Student: The target is a GTA-gp10 family protein from Alphaproteobacteria: MARQISGEVSLKVGRQVRRLRLEIGGILDLEDHFDMGLVPLLTTRLPECRLGDLAALLVAMTGGAPADEGARRTAAADIHEAGIATAAKAIARCLELTFSGSECSPVVEESVGKKPVRGRRAPSHPT

The starting nanobody, numbered sequentially along its chain, is: QVQLQESGGGLVQAGGSLRLSCAASGNTFSNSLMGWYRQAPGKEREFVAAIFRNGFTNYADSVKGRFTISRDNAKNTVYLQMNSLKPEDTAVYYCASIPSLYWGQGTQVTVSS

Structure prediction before any mutation:
């Protein structure tokens, strides 16, 4: 596991180190690129482990625009050089840190929509 | 290294209920997004439900209102309460850690009409 620096994950690509961090802007760019919300992306798309999807995630995590085909091709090459399993683990860890830093209200819509949907109550917290 | 173990599957008549459990080993696992997926014979594995560490949940349309996902972070366990079961819910149910994509071995749920 790469050493953490305040929400960052390191990915070794040859002799280079890429620093992965997913900020709000990156999340919005990913939703635009995939034409789906972050939750469906994580739950239905990501489990398919498509190289193109991993590349788009890596682009967003390194400050690029996932819609940029050139950036995605470069990211795919980086993933191949680092090893797909290694890169996927780093990307997954970066997503986990992003969720751990979330302070979303527990009473939120389950999907993107205009009407609230009651979920489970907020945790009284923390444990 | 994370290991997932599902339990609670079985045979049940339509309209019945079952509660699945997924025990996870690994301390860092309790912070993961957890999900349930299912695979019926001859079909692709499909998403059922997910729960975030903060309690936010998401469900497939086909189970919304009938299934409830919950988690107990102190026990590293995720549950799937399945009510109003239909024959179409017959499948092997898998627990998963997302996005790390660790999978359990599955538990069979069979709903007879």
């Amino acid at each position: 596991m790469a050493r953490q620096i305040s929400g960052e994950v390191s990915l070794k690509v040859g002799r280079q180190v890429r620093r992965l961090r997913l900020e709000i802007g990156g999340i919005l760019d990913l939703e635009d690129h995939f034409d789906m919300g972050l939750v469906p992306l994580l739950t239905t798309r990501l489990p398919e482990c498509r190289l193109g999807d991993l590349a788009a995630l890596l682009v967003a995590m390194t400050g690029g625009a996932p819609a940029d085909e050139g950036a995605r091709r470069t990211a795919a090459a980086d993933i191949h050089e680092a090893g797909i399993a290694t890169a996927a683990k780093a990307i997954a860890r970066c997503l986990e840190l992003t969720f751990s830093g979330s302070e979303c209200s527990p009473v939120v819509e389950e999907s993107v929509g205009k009407k609230p949907v009651r979920g489970r109550r907020a945790p009284s917290h923390p444990t | 290294q994370v290991q997932l173990q599902e339990s609670g599957g079985g045979l049940v008549q339509a309209g019945g209920s079952l509660r699945l459990s997924c025990a996870a080993s690994g301390n860092t696992f309790s912070n993961s997004l957890m999900g349930w997926y299912r695979q019926a014979p001859g079909k692709e594995r499909e998403f059922v439900a997910a729960i975030f560490r903060n309690g936010f949940t998401n469900y497939a349309d086909s189970v919304k209102g009938r299934f409830t996902i919950s988690r107990d972070n102190a026990k590293n366990t995720v549950y799937l309460q399945m009510n109003s079961l239909k024959p179409e819910d017959t499948a092997v149910y898998y627990c998963a850690s997302i996005p790390s994509l660790y999978w359990g071995q599955g538990t069979q749920v069979t709903v007879s009409s």

None of these binders has been made or tested, so structures and outcomes alike are predictions.

Would Tyr59His with Leu101Ala mature the binder's affinity? Tyr59 in CDR2 has no stable contact, while Leu101 in CDR3 rests against target Pro47.

Tutor: No, predicted affinity stays flat, and the starting design remains the baseline. The pose shifts, His59 stays unengaged, and Ala101 grazes target Pro47 and Cys49. Leucine's bulk seems dispensable here.

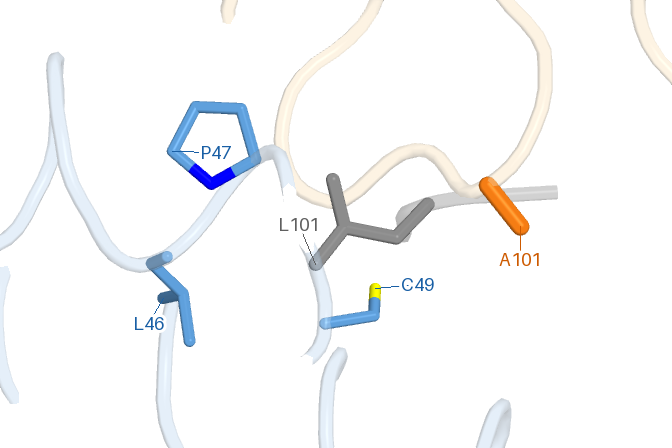
Leu101Ala is shown with the old side chain gray, the new one orange, and target Leu46, Pro47 and Cys49 blue. Here and below, any dashes link polar atoms that lie close in one sampled model; only those that persist from model to model count as bonds in the text.

Student: Do Tyr59Phe and Ile98Lys make a better binder? Tyr59 is unengaged, and Ile98 in CDR3 lies against target Leu42.

Tutor: No, a far worse one is predicted, with no reliable pose. A plausible cause is the cost of burying lysine's charge beside a leucine.

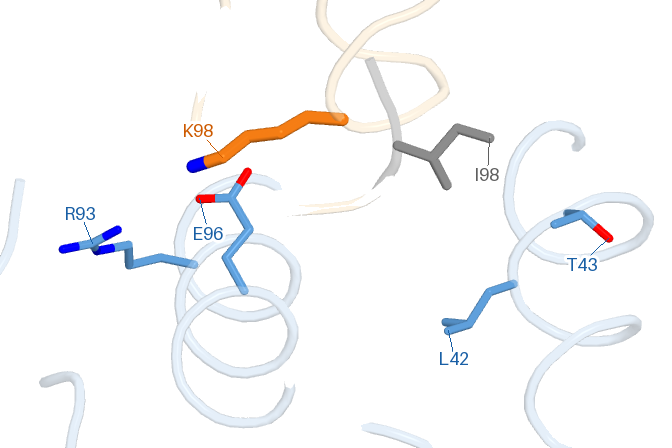
Ile98Lys is overlaid on the baseline pose near target Leu42, Thr43, Arg93 and Glu96.

Student: Would a variant with Asn54Tyr and Ser100Arg beat the baseline? Asn54 in CDR2 brushes target Cys104 and Pro106, and Ser100 in CDR3 hydrogen-bonds to target Glu96.

Tutor: Probably not; it is predicted to fall far short. Its placement is uncertain. Arginine could pair with glutamate in principle, but either larger side chain may simply not fit.

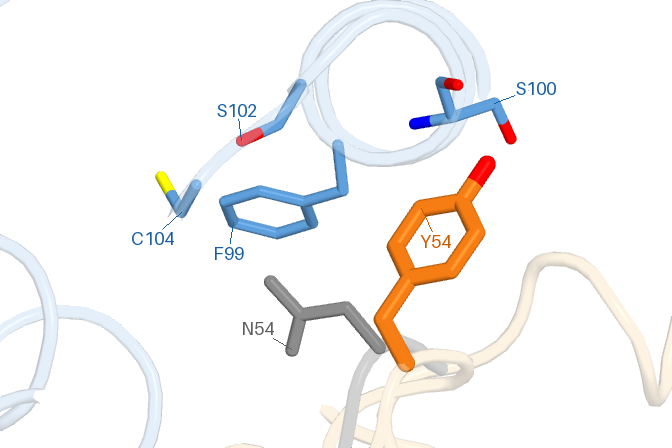
Asn54Tyr is overlaid on the baseline pose near target Phe99, Ser100 and Cys104.

Student: What happens to binding with Asn58His and Tyr59Trp in CDR2? Asn58 sits against target Val39, while Tyr59 has no partner.

Tutor: Predicted binding stays put. In a shifted pose, His58 still meets target Val39, Trp59 stays free, and binder Phe56 gains contact with target Cys104. Position 59 probably tolerates bulk because it lies outside the interface.

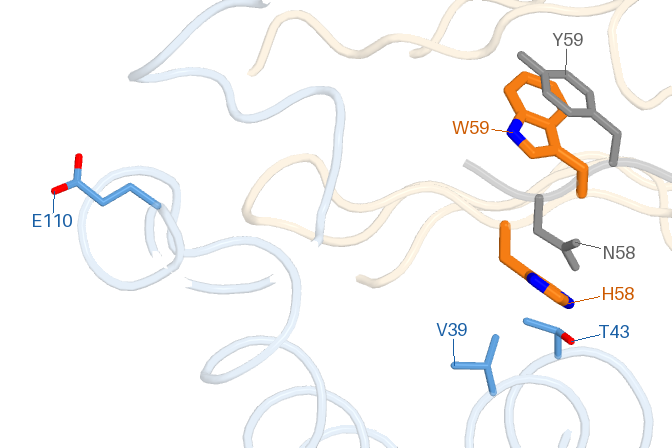
Asn58His and Tyr59Trp appear with target Val39, Thr43 and Glu110.

Student: Would skipping Asn54Asp with Phe56Leu mean missing a better binder? In CDR2, Asn54 grazes target Cys104 and Pro106, and Phe56 grazes target Val39.

Tutor: No, it is expected to bind about the same. The binder shifts and neither new residue holds a contact, suggesting those light touches contribute little.

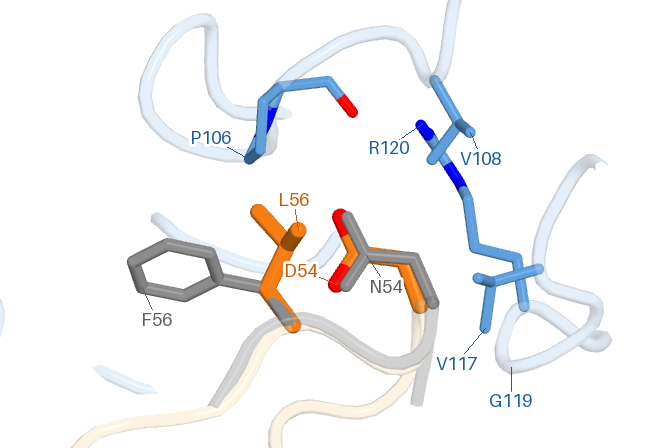
Phe56Leu and Asn54Asp appear near target Pro106, Val108 and Val117, with the old binder overlaid on the new pose.

Student: Are Ile98Trp and Pro99Lys likely to hurt? Ile98 contacts target Leu42, and Pro99 in CDR3 nestles against Ala92, Leu95 and Glu96 on a target helix.

Tutor: Yes, they are predicted to hurt, and no dependable pose emerges. Tryptophan may crowd the site, or lysine may suit the partly nonpolar helix face poorly.

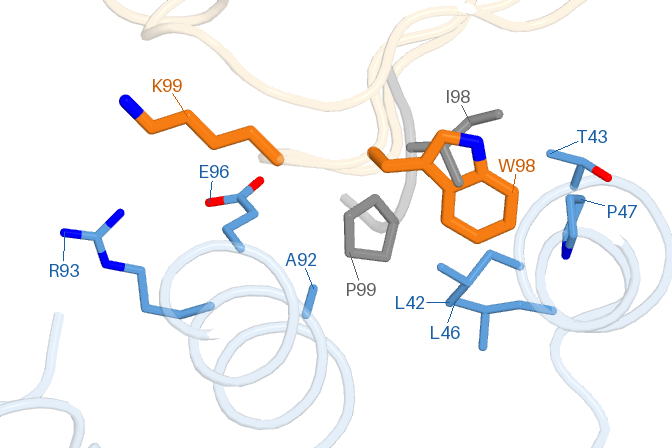
Ile98Trp and Pro99Lys are overlaid on the baseline pose near target Leu42, Ala92 and Glu96.

Student: Would Leu33Tyr with Ile98Ala count as affinity maturation? Leu33 in CDR1 and Ile98 both lean on target Leu42.

Tutor: No, predicted affinity erodes sharply. The binder cannot be placed reliably, perhaps because both partners of that leucine change shape at once.

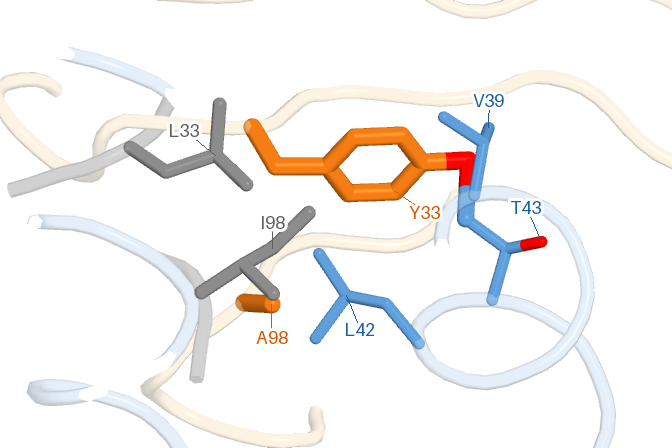
Leu33Tyr and Ile98Ala appear with target Val39, Leu42 and Thr43.

Student: Does Phe56Lys improve the binder? The original ring only skims target Val39.

Tutor: No, it is predicted to be no different. The pose moves and Lys56 finds no lasting partner, consistent with a peripheral position where a charge can stay in water.

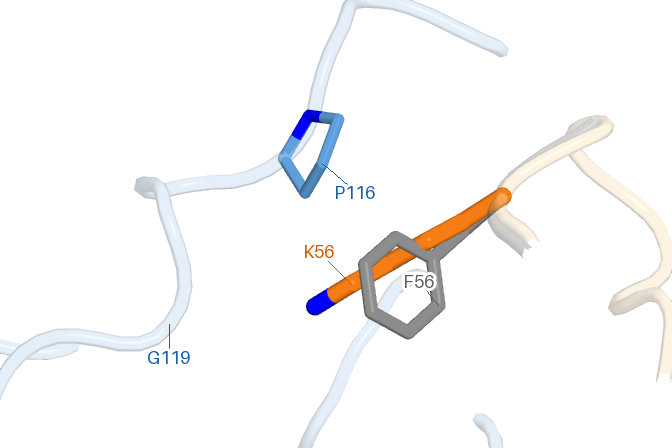
Phe56Lys appears near target Pro116 and Gly119, with the old binder overlaid on the new pose.

Student: If built, would Leu33Trp with Tyr59Arg outdo the baseline? Leu33 touches target Leu42, and Tyr59 touches nothing consistently.

Tutor: Probably not; they come out even in the predictions. The binder shifts, Trp33 meets target Val39, and Arg59 stays free. One hydrophobic contact may substitute for another.

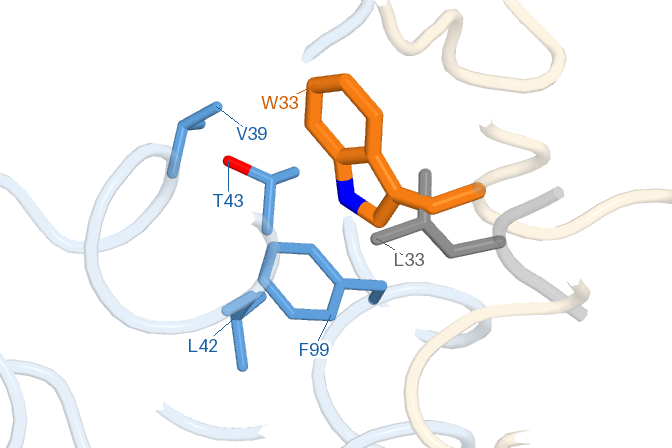
Leu33Trp appears with target Val39, Leu42, Thr43 and Phe99.

Student: What do Asn58Lys and Ser100Arg do to binding? Asn58 contacts target Val39, and binder Ser100 hydrogen-bonds to target Glu96.

Tutor: Predicted binding decreases, with no trustworthy pose. Both variants containing Ser100Arg lose ground, which casts suspicion on that swap, though neither isolates it.

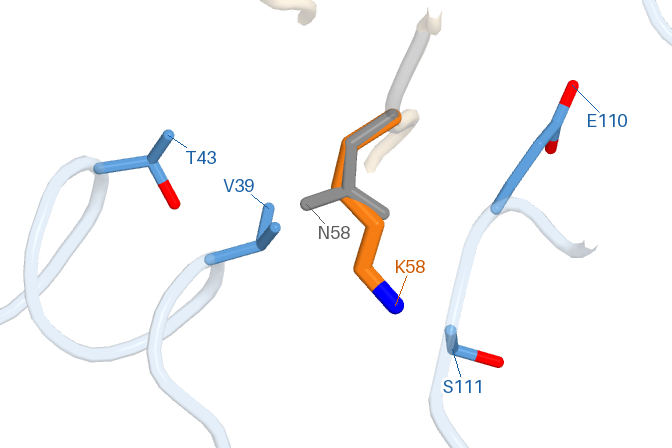
Asn58Lys is overlaid on the baseline pose near target Val39, Thr43 and Glu110.

Student: Would leaving out Arg53Trp with Pro99Leu forfeit a better binder? Arg53 in CDR2 has no regular partner, while Pro99 meets target Ala92, Leu95 and Glu96.

Tutor: Yes, this variant is predicted to bind better, and it becomes the baseline. In a shifted pose, Trp53 rests on target Phe99, Leu99 meets target Leu95 and Glu96, and binder Leu101 reaches target Ala88. Covering more nonpolar surface probably helps, though the credit cannot be divided between the swaps.

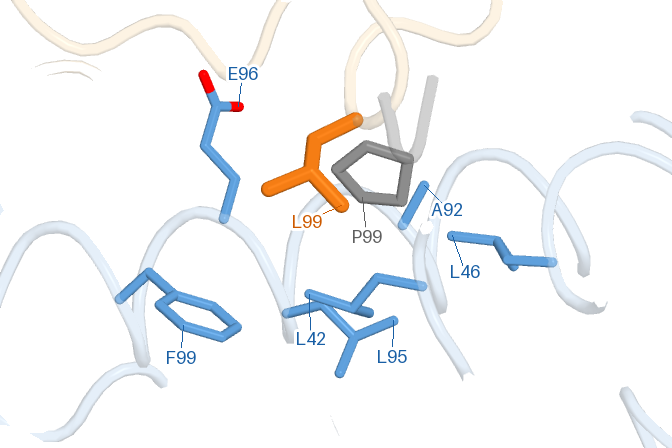
Pro99Leu appears with target Ala92, Leu95, Glu96 and Phe99.

Student: Would Trp53Phe and Ile98Val harm the interaction? Trp53 lies on target Phe99, and Ile98 now only brushes target Leu42, Thr43 and Pro47.

Tutor: Yes, weaker binding is expected. As the pose shifts, Phe53 holds no contact, and Val98 grazes target Leu42, Leu46 and Pro47. The smaller side chains may fill the interface less well.

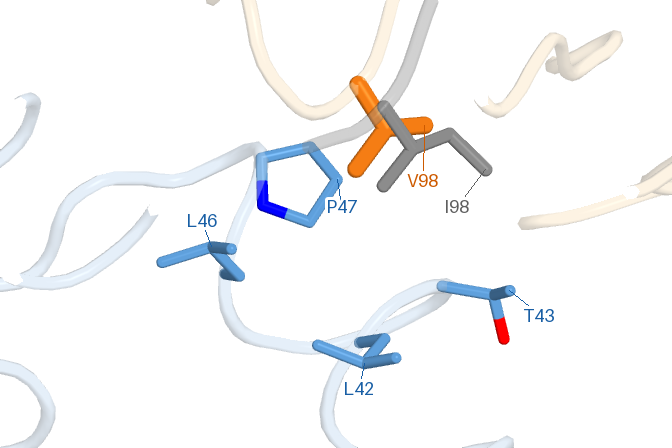
Ile98Val appears with target Leu42, Thr43, Leu46 and Pro47.

Student: Is Ile98Met alone an affinity-maturing swap, given isoleucine's light contact with target Leu42, Thr43 and Pro47?

Tutor: No, it erodes predicted affinity. Met98 skims only target Leu42, and in the altered pose target Glu96 contacts binder Trp53 instead of Leu99. Isoleucine's particular shape may help position CDR3 even with little direct contact.

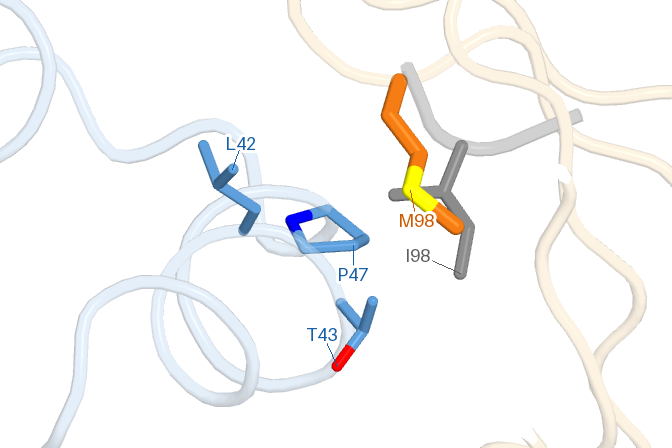
Ile98Met appears with target Leu42, Thr43 and Pro47.

Student: Do Phe29Asp and Asn54Gly give a better binder? Phe29 in CDR1 is unengaged, while Asn54 now hydrogen-bonds to target Glu103.

Tutor: Yes, the predictions say they do, and both join the baseline. Gly54 has no partner, but the binder shifts so that Asp29 grazes target Arg93 and Glu96, and binder Ser32 hydrogen-bonds to that glutamate. Aspartate may be drawn toward the arginine, or glycine may let CDR2 relax.

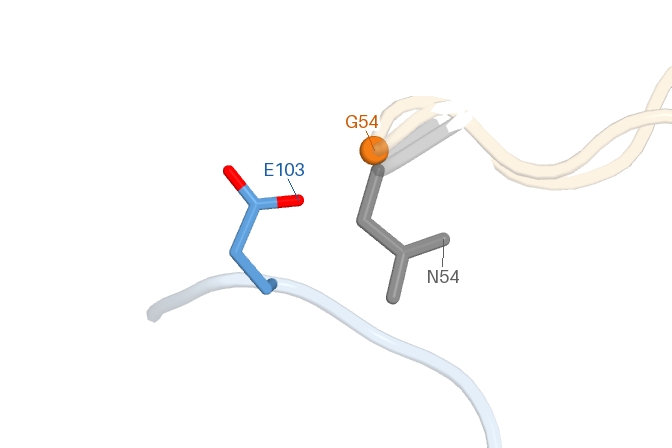
Asn54Gly appears near target Glu103, with the old binder overlaid on the new pose.

Student: Would a Phe52Tyr variant beat this baseline? Phe52 in CDR2 presses against target Val39 and Phe99.

Tutor: Probably not; its predicted binding is far weaker. The pose shifts, and Tyr52 keeps target Phe99 but loses Val39. Only a hydroxyl is added, so this hydrophobic spot probably lacks the room or a polar partner for it.

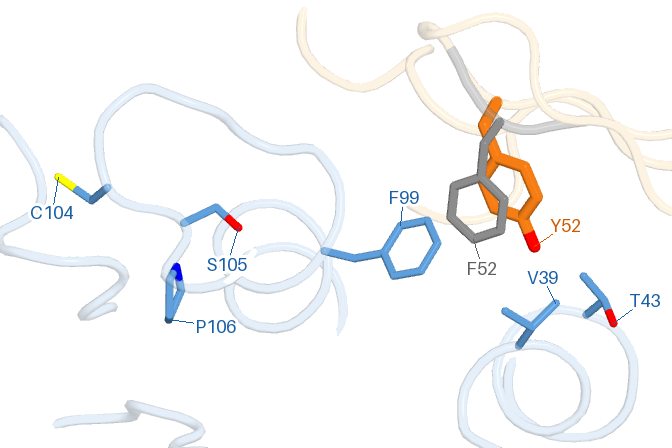
Phe52Tyr appears with target Val39, Thr43 and Phe99.

Student: How does binding respond to Ser32Lys with Gly54Asn? Ser32 in CDR1 hydrogen-bonds to target Glu96, and Gly54 is free.

Tutor: Computed binding decreases. Lys32 lies against target Glu96 without that bond, and Asn54 brushes target Ser105 and Val107. The binder shifts, and its Leu99 loses target Leu95. An opposite charge may be no substitute for a short, well-placed hydrogen bond, though restoring asparagine could also contribute.

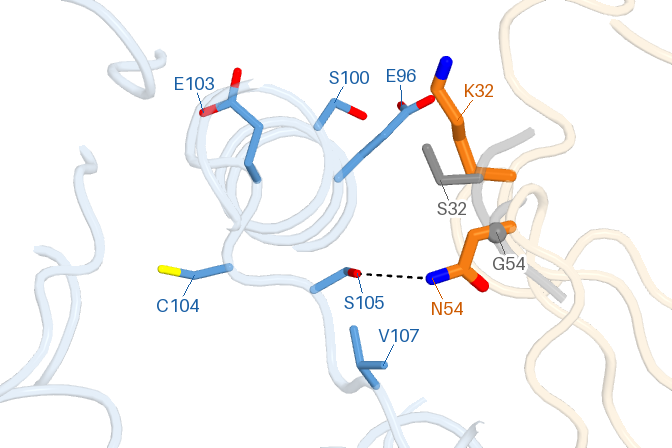
Ser32Lys and Gly54Asn appear with target Glu96, Ser105 and Val107.

Student: Would dropping Ser30Arg mean overlooking a better binder? Ser30 in CDR1 hydrogen-bonds to target Arg93 and rests against target Glu96.

Tutor: Yes, it is predicted to bind better, and it enters the baseline. Arg30 forms a salt bridge with target Glu103, and in the adjusted pose binder Asp29 forms one with target Arg93. These matched charges probably outweigh serine's lost contacts.

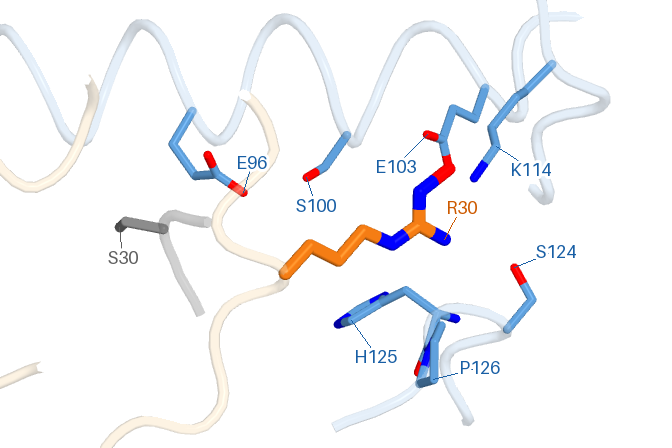
Ser30Arg appears near target Glu96, Ser100 and Glu103, with the old binder overlaid on the new pose.

Student: Is Asn31Thr with Leu101Gly likely to hurt? Asn31 in CDR1 grazes target Glu96, and Leu101 now sits among target Leu46, Cys49, Ala88 and Ala92.

Tutor: No, predicted binding stays about the same, so the baseline stands. Thr31 is unengaged, and Gly101 just brushes target Pro47 and Cys49. The pose is different, and the contacts don't explain why losing the leucine costs so little.

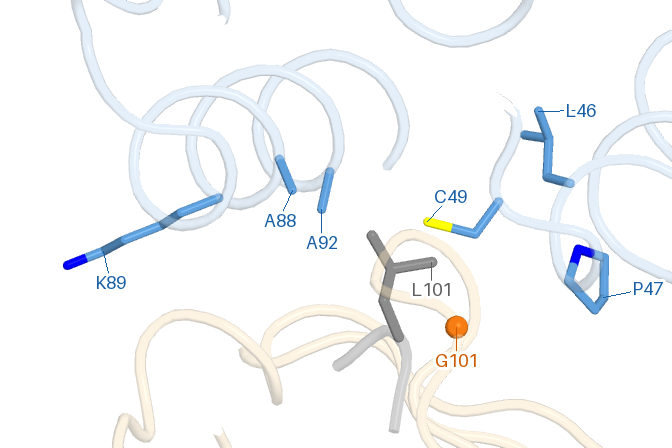
Leu101Gly appears with target Leu46, Pro47, Cys49, Ala88 and Ala92.

Student: Would Ser32Ala with Phe56Ser mature affinity? Ser32 hydrogen-bonds to target Glu96 through both backbone and side chain, while Phe56 skims target Val39.

Tutor: No, predicted affinity falls steeply. The binder sits differently, with Ala32 grazing target Ala92 and Ser56 grazing target Glu96 and Ser100. Since position 56 tolerates other swaps, losing the Ser32 hydroxyl is the likelier cause, though it is not isolated.

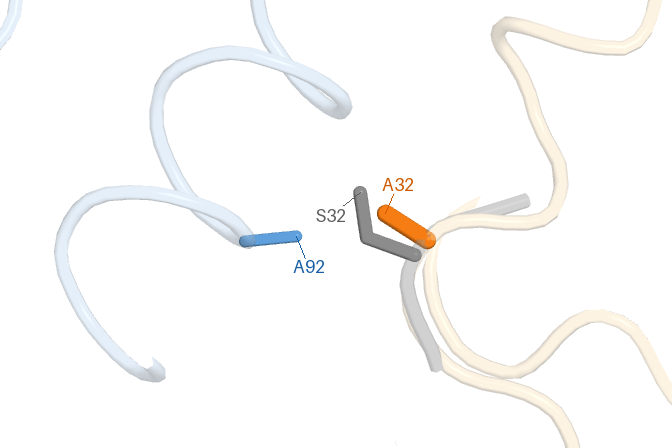
Ser32Ala appears near target Ala92, with the old binder overlaid on the new pose.

Student: Which design is best overall?

Tutor: The one carrying Phe29Asp, Ser30Arg, Arg53Trp, Asn54Gly and Pro99Leu. It is predicted to bind far better than the start, with a confidently modelled interface.

Its sequence is: QVQLQESGGGLVQAGGSLRLSCAASGNTDRNSLMGWYRQAPGKEREFVAAIFWGGFTNYADSVKGRFTISRDNAKNTVYLQMNSLKPEDTAVYYCASILSLYWGQGTQVTVSS

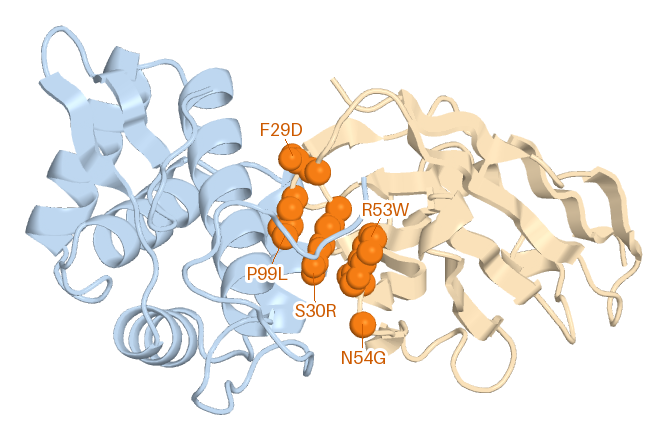
The whole final complex shows the target in pale blue and the binder in pale orange, with changed side chains as orange spheres.

Student: What does this target want from a binder?

Tutor: The predictions favor a hydrophobic core with a matched polar edge. In the core, binder Phe52 covers target Val39 and Phe99, Leu33 meets target Leu42, and Leu99 lies along target Leu95, Glu96 and Phe99. Binder Asn58 also touches target Val39. Framework aromatics take part too, though no variant probes them: Tyr37 hydrogen-bonds to the backbone of target Thr43, Phe47 covers target Thr43 and Thr44, and Trp103 rests on target Pro47.

At the edge, they favor a CDR1 with an acid at 29 for target Arg93, arginine at 30 for target Glu103, and a small hydroxyl at 32 for target Glu96. Binder Trp53, Gly54 and Ile98 are worth retaining despite lacking firm contacts in the final model, while positions 56, 59 and 101 appear more forgiving.

They argue against tyrosine at binder position 52 and methionine at 98. With less certainty, because those swaps come in pairs, they also disfavor other replacements of Ile98, losing Ser32, and long, positively charged side chains at 99 or 100.